# Side-chain substitutions in a minibinder against ribosomal protein bS20

How do you grip a helical surface where hydrophobic side chains sit among many lysines and arginines? A binder has to cover nonpolar groups without stranding charges away from water. The target here is small ribosomal subunit protein bS20 from unclassified Candidatus Omnitrophota, and the sequence may represent one domain of it. All structures and binding effects come from computer models and their evaluation, not from measurement.

Target sequence: MPNTRSAYRQLKKSRKRAQRNKAVRSELKTRIKKMKKLLAENKLQEAEEYFRIVEKRLMQAASKNIIHKNKASRHISRLHTLLNQARNPSTN

Starting binder: SDEEDIKEALEDFKEALKELEEMEEEGENPEETREAIRMTKRAIELIEAGKYDKAIDIIIKLVKHLKKYGFSKKIRKLAYQAVFLVGMFILLQD

Structure prediction before any mutation:
Amino acid sequence: MPNTRSAYRQLKKSRKRAQRNKAVRSELKTRIKKMKKLLAENKLQEAEEYFRIVEKRLMQAASKNIIHKNKASRHISRLHTLLNQARNPSTN
Amino acid sequence: SDEEDIKEALEDFKEALKELEEMEEEGENPEETREAIRMTKRAIELIEAGKYDKAIDIIIKLVKHLKKYGFSKKIRKLAYQAVFLVGMFILLQD
Repeated sequence: MPNTRSAYRQLKKSRKRAQRNKAVRSELKTRIKKMKKLLAENKLQEAEEYFRIVEKRLMQAASKNIIHKNKASRHISRLHTLLNQARNPSTN
Repeated sequence: SDEEDIKEALEDFKEALKELEEMEEEGENPEETREAIRMTKRAIELIEAGKYDKAIDIIIKLVKHLKKYGFSKKIRKLAYQAVFLVGMFILLQD
């Protein structure tokens, strides 16, 4: 039988990391939902200020490998594009 | 859960599709409206298939299409629905 104490310690580490990552992702979900709400309420200035907070927290999560770094960078650019479209719906 | 968040995003785009179909029946900009409907249906199909990256690409094109042809009433709502989808996709496990 392999060393069951070593297997137990690895499982506990993995579970603790997963719990931390889930908590960080849950916080980020809440912040993204708040940003959606601000945009839906036409509070564009508040949404833009809040987006800076969301962007910083996404980059922090990416630096800790809680989310994939390439997904974070690529999709933050997409969020900027969408926010710009929402700000100025009329264009030539 | 992730599944509930993606389902919420999907419901948002299905609602947008209904609104576009109402615009088509009213006859405003029929060709541009049909193209928007086609893009929205494609995005919904991609979300249902779990192909979120491609769905987001189509949705960005849809928002730009609506802006180009002056559908300003729909751009803001669709944009914030898309922000929600992009945000949820970023947070899915790698």

In this 94-residue minibinder, helix 4 lies along the target's nonpolar side chains, while helices 1 and 3 supply salt bridges. Each trial modifies the current lead, initially the starting binder.

## Trial 1: Leu91Val

With Leu91Val, predicted binding is much weaker. Binder Leu91, in helix 4, packs against target Leu28, Lys29 and Ile32, whereas the valine variant cannot be placed reliably. Valine is shorter and less comfortable in a helix, so it may fit this spot poorly.

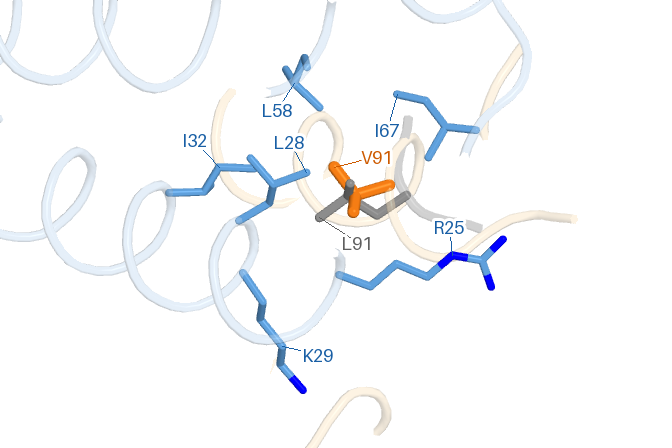
Leu91Val near target Leu28, Lys29 and Ile32, with the old side chain gray, the new one orange and target residues blue. Here and below, any dashes link polar atoms that lie close in one sampled model; only those that persist from model to model count as bonds in the text.

## Trial 2: Tyr80His and Phe84Asn

Tyr80His with Phe84Asn ranks far worse. In helix 4, binder Tyr80 covers target Lys36, Leu39 and Ala40, and Phe84 rests on target Lys33 and Lys36. No convincing complex emerges with the smaller, more polar pair. Lost nonpolar surface is a plausible cause, but the two effects cannot be separated.

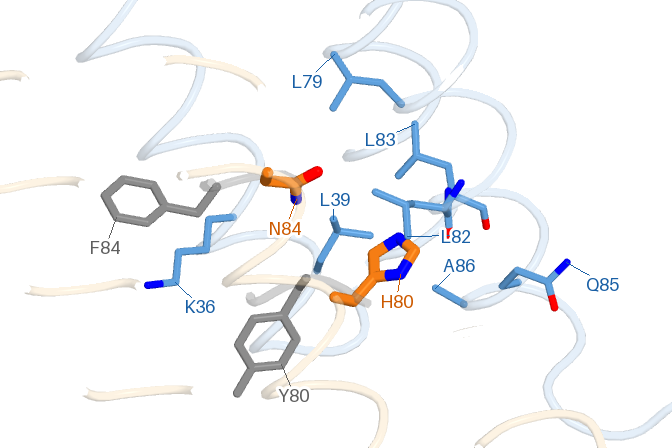
Tyr80His and Phe84Asn, overlaid on the earlier pose, near target Lys36 and Leu39.

## Trial 3: Arg76Ile

Arg76Ile makes a much poorer predicted binder. Binder Arg76, in helix 4, hydrogen-bonds to target Asn42 and packs against target Leu44. Isoleucine has neither the reach nor the polar tip, which might matter here, though the variant's placement is too uncertain to tell.

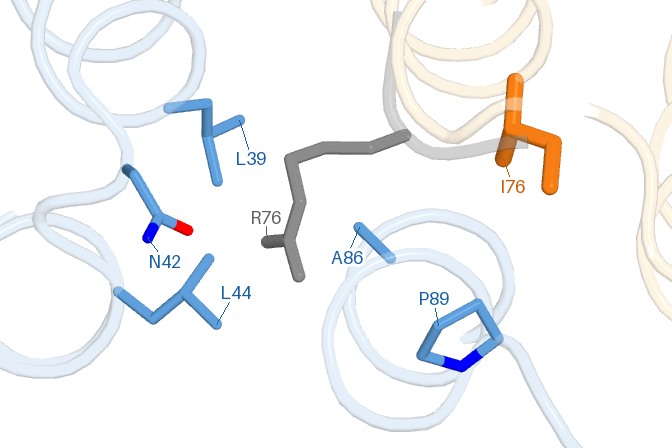
Arg76Ile, overlaid on the earlier pose, near target Asn42 and Leu44.

## Trial 4: Ser72Ala and Ile75Thr

With Ser72Ala and Ile75Thr, the modelled interface improves, and this becomes the current lead. Both helix 4 positions keep their contact with target Pro89, and Thr75 also meets target Gln85. Elsewhere, binder Asp53 and Leu91 gain hydrogen bonds involving backbone atoms, with target Arg78 and Arg25 respectively. Threonine may suit this partly polar edge, but neither substitution is tested alone.

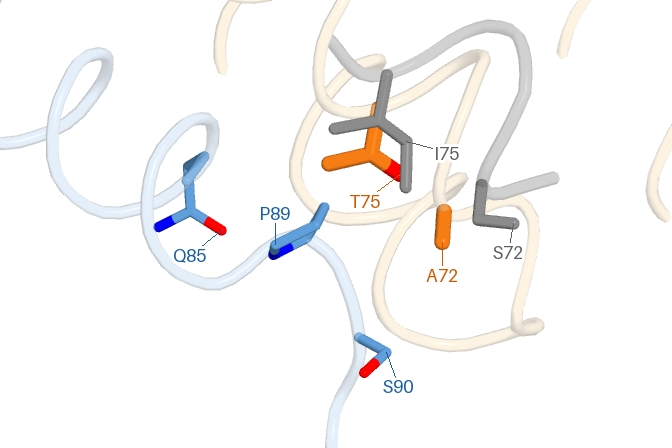
Ser72Ala and Ile75Thr beside target Gln85 and Pro89.

## Trial 5: Ile90Val

The Ile90Val variant is predicted to bind more weakly. Binder Ile90, in helix 4, touches target Leu58 and His75, but valine retains only His75. Binder Met88 also loses its packing against target Ile32. Being one carbon shorter probably leaves this hydrophobic patch underfilled.

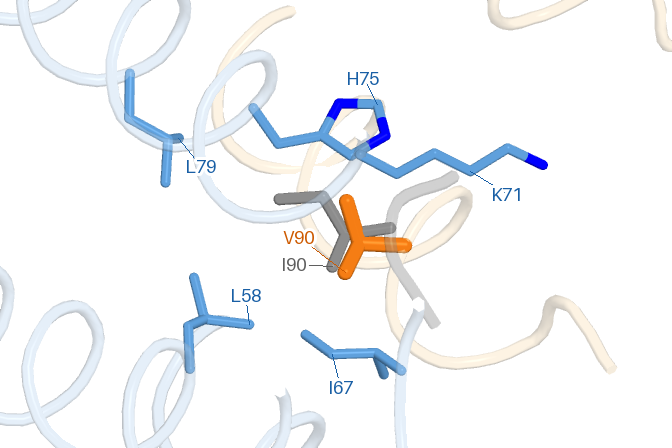
Ile90Val near target Leu58 and His75.

## Trial 6: Arg76Gln and Leu91Ile

Arg76Gln plus Leu91Ile ranks worse. In the current lead, binder Arg76 packs against target Leu44 and Pro89 and hydrogen-bonds to the backbone of target Ala86; glutamine merely grazes Leu44 and Ala86. Binder Ile91 keeps target Lys29 but loses Leu28 and the backbone hydrogen bond with Arg25. Both positions give up contacts, so either could be responsible.

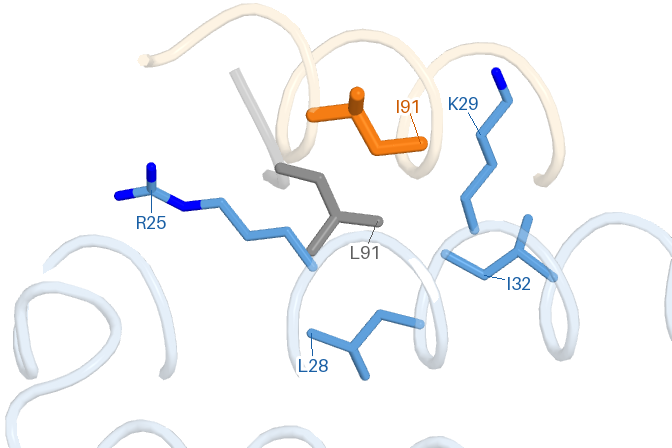
Leu91Ile near target Arg25, Leu28 and Lys29.

## Trial 7: Asp53Tyr and Lys68Asn

Predicted binding is far weaker with Asp53Tyr and Lys68Asn, and no dependable binding arrangement appears. In helix 3, binder Asp53 forms salt bridges with target Arg74 and Arg78, while binder Lys68 only brushes target Thr91. Replacing a well-paired carboxylate with a bulky neutral ring is the likelier problem, although the pair leaves that unproven.

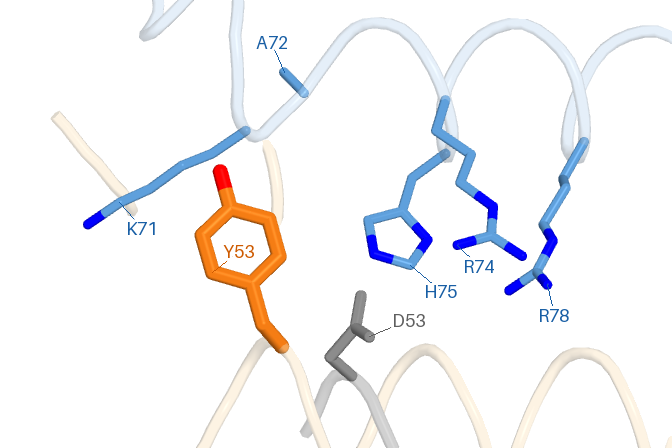
Asp53Tyr near target Arg74 and Arg78.

## Trial 8: Phe84Gln

The modelled interface deteriorates sharply with Phe84Gln. Binder Phe84 lies against target Lys33 and Lys36, whereas glutamine touches target Ile32 instead. Lysine is nonpolar along most of its length, and a flat ring probably covers those carbons better than an amide does. This also fits the result with asparagine in trial 2.

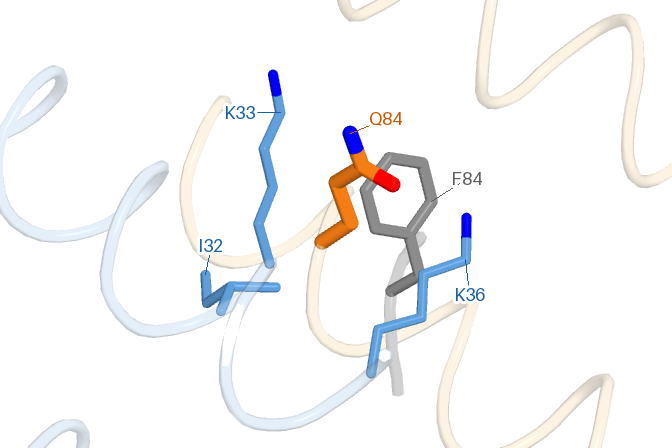
Phe84Gln near target Ile32, Lys33 and Lys36.

## Trial 9: Gly87Ala

Gly87Ala gives a poorer predicted binder. Binder Gly87, in helix 4, has only glancing contact with target Ile32 and Leu79. Alanine packs against Ile32, but binder Val83 loses target Leu83 and binder Phe84 loses target Lys33. Although alanine usually stabilizes helices, its methyl group may act as a wedge here.

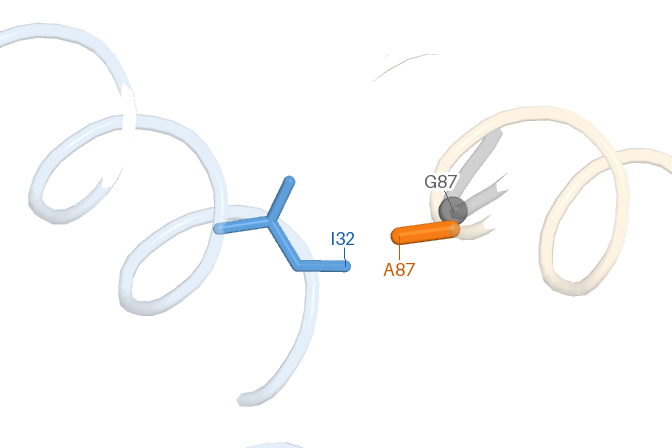
Gly87Ala beside target Ile32.

## Trial 10: Ile60Thr and Lys64Met

Ile60Thr with Lys64Met leaves predicted binding essentially unchanged, so the current lead stays. In helix 3, binder Ile60 packs against target Arg78 and Leu82, while threonine only skims Leu82. Binder Met64 settles against target Gln85, which the lysine hardly reaches. The loss and gain may cancel, or both may be minor.

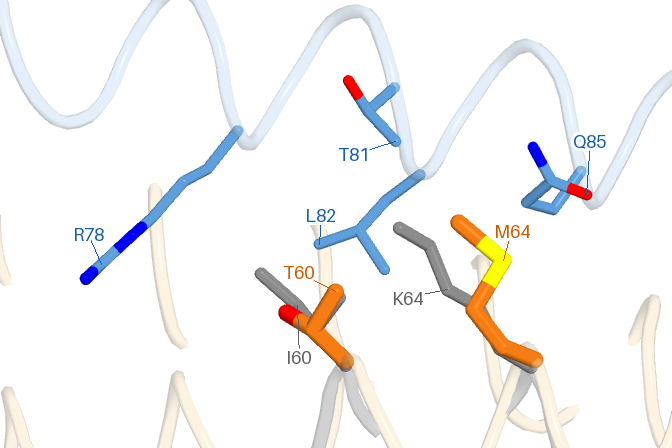
Ile60Thr and Lys64Met near target Arg78, Leu82 and Gln85.

## Trial 11: Thr75Tyr and Gly87Asn

Together, Thr75Tyr and Gly87Asn rank far worse, with no trustworthy placement on the target. Binder Thr75 normally sits against target Gln85 and Pro89, and Gly87 faces target Ile32 and Leu79. A polar amide seems ill-suited to a nonpolar spot where even alanine is unfavorable, but the bulky tyrosine could also contribute.

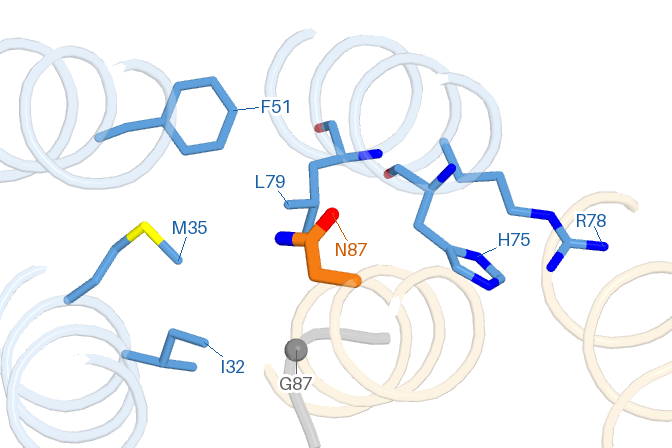
Gly87Asn, overlaid on the earlier pose, near target Ile32 and Leu79.

## Trial 12: Val83Ala and Leu91Met

The variant carrying Val83Ala and Leu91Met is predicted to bind much more weakly. Binder Val83, in helix 4, contacts target Leu79, Leu82 and Leu83; alanine keeps only Leu82. The binder also shifts, with Met91 meeting target Leu58, Ala72 and His75 instead of Arg25, Leu28 and Lys29. Either substitution might unseat the helix, as both alter its nonpolar face.

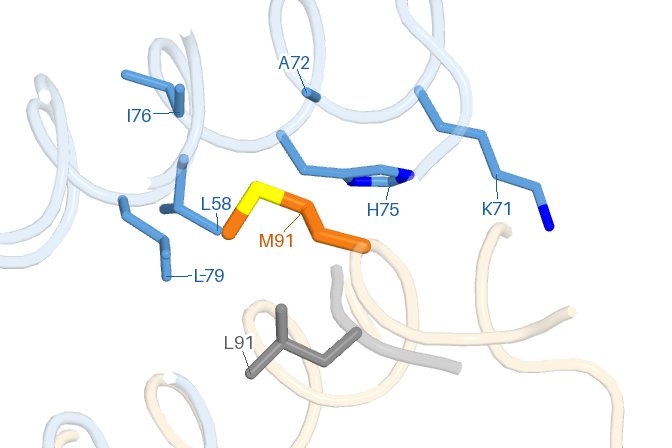
Leu91Met near target Leu58, Ala72 and His75, with the old binder overlaid on the new pose.

## Trial 13: Tyr80Pro and Gln81Asp

Predicted binding is stronger with Tyr80Pro and Gln81Asp, and both are carried forward. Binder Pro80 keeps the tyrosine's contacts with target Leu39 and Ala40 but gives up Leu44 and Ala86. Binder Gln81 has no consistent partner, whereas Asp81 forms a salt bridge with target Lys36, which binder Glu8 and Asp12 release.

Proline often disrupts helices, yet its compact nonpolar ring appears to be accommodated here. Whether it or the new charge supplies the benefit is unresolved.

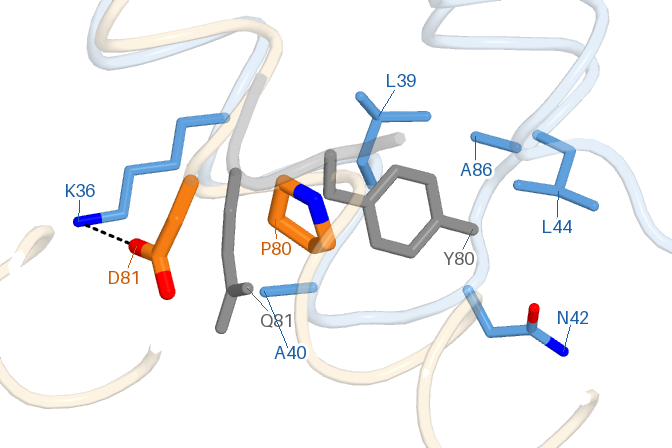
Tyr80Pro and Gln81Asp near target Lys36, Leu39 and Ala40.

## Trial 14: Leu66Ser

Leu66Ser ranks better and joins the current lead. Neither side chain at this helix 3 position has a lasting contact with the target. Binder Asp53 trades its salt bridge with target Lys71 for bridges with Arg74 and Arg78, while binder Asp5 loses its bridge with target Lys29. The binder's helices may settle differently, but the contacts do not clearly explain the gain.

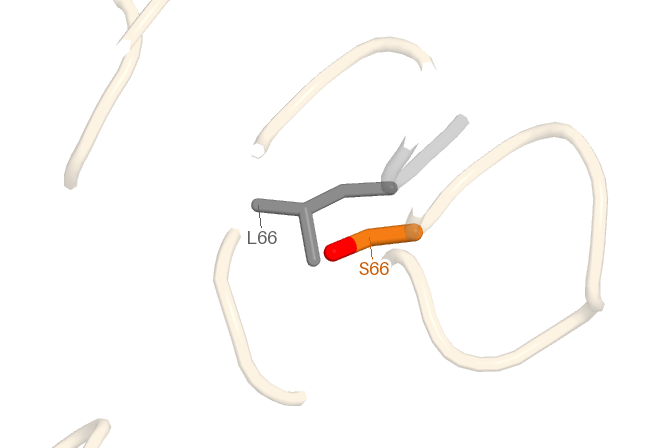
Leu66Ser, with no target residue close enough to be drawn.

## Trial 15: Phe84Gln and Phe89Asp

Phe84Gln combined with Phe89Asp is a far poorer predicted binder and adopts no credible pose. In the current lead's helix 4, Phe84 packs against target Lys36 and Phe89 against target His75. Phe84Gln is already damaging alone in trial 8, so this says little about Asp89, except that its negative charge does not rescue the design.

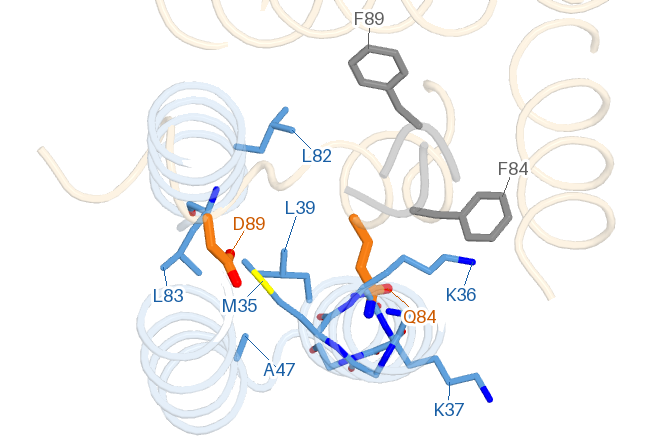
Phe84Gln and Phe89Asp, overlaid on the earlier pose, near target Lys33, Lys36 and Leu39.

## Trial 16: Asp12Glu

With Asp12Glu, the modelled interface deteriorates greatly. Binder Asp12, in helix 1, has no regular target partner at this stage. The longer glutamate packs against target Lys36, but the binder sits in a different pose. That local contact does not explain such a large effect from a substitution that conserves charge.

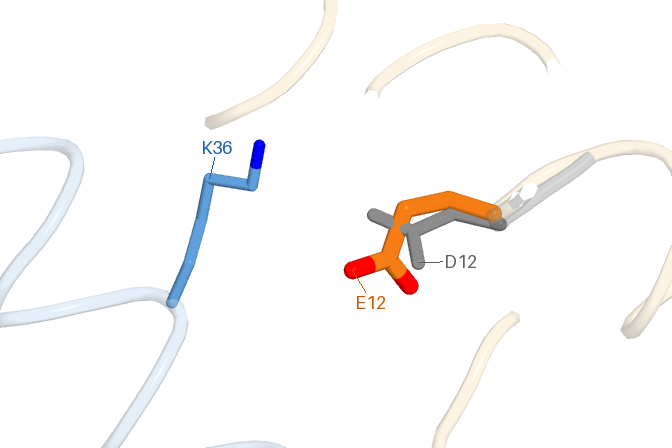
Asp12Glu near target Lys36, with the old binder overlaid on the new pose.

## Trial 17: Lys67Arg and Arg76Ile

Lys67Arg with Arg76Ile makes predicted binding much weaker. Binder Lys67, in helix 3, lightly touches target Asn84 and Gln85. Arginine hydrogen-bonds to target Gln85 and the backbone of Arg87, and packs against target Pro89, while binder Pro80 loses target Lys36.

Arg76Ile is suspect given trial 3, but neither Arg76 nor Ile76 now contacts the target consistently. Any effect may be indirect, and the contacts leave the drop largely unexplained.

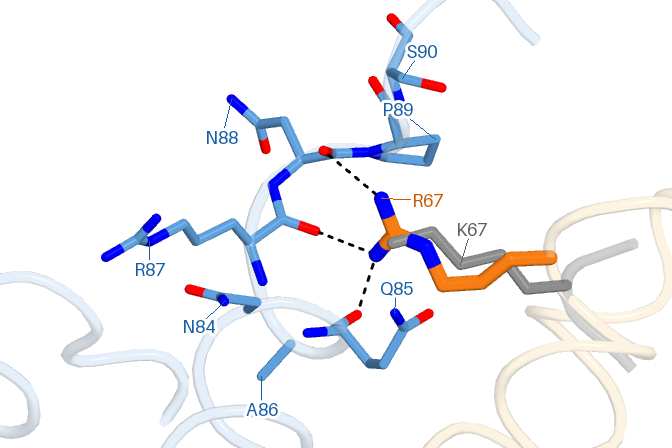
Lys67Arg near target Gln85, Arg87 and Pro89.

## The resulting design

The best design overall comes from trial 14 and carries Leu66Ser, Ser72Ala, Ile75Thr, Tyr80Pro and Gln81Asp. It ranks far better than the starting binder, and its interface is predicted with confidence.

Final binder: SDEEDIKEALEDFKEALKELEEMEEEGENPEETREAIRMTKRAIELIEAGKYDKAIDIIIKLVKHSKKYGFAKKTRKLAPDAVFLVGMFILLQD

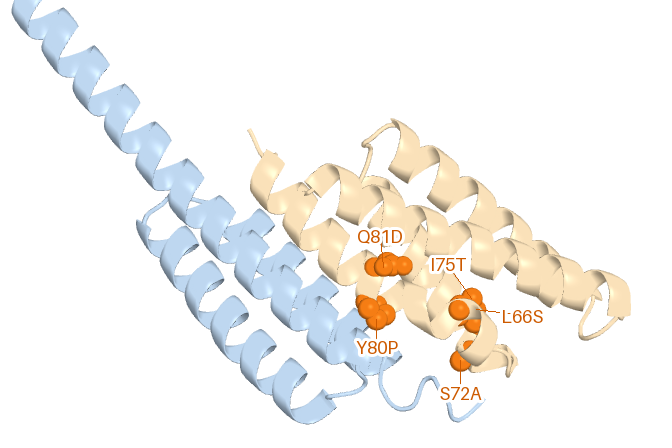
The whole final complex, with the target pale blue, the binder pale orange and side chains that differ from the start as orange spheres.

## What this target wants from a binder

The predictions favor a closely fitted nonpolar face on binder helix 4. Single substitutions support Phe84 against target Lys36, glycine at binder position 87, and the longer side chains of Ile90 and Leu91. In the final model, binder Ile90 meets target Arg25, Leu28 and His75, and binder Leu91 meets target Arg25, Ser26 and Lys29. Binder Val83 against target Leu79 and Leu82, Pro80 against Leu39 and Ala40, and Phe89 against His75 extend that face, though none is tested alone.

Around it, the models favor acidic partners for the target's positive charges: binder Asp53 and Asp57 for Arg74 and Arg78, and binder Asp2 and Asp5 for Lys29 and Lys33. The salt bridge from binder Asp81 does not persist in the final model.

The predictions argue against shortening the binder's hydrophobic side chains at 90 and 91, putting an amide at 84, filling the space at 87, replacing Arg76 with isoleucine or lengthening Asp12. An added contact is no guarantee of stronger predicted binding, so judge each substitution by how the whole interface responds.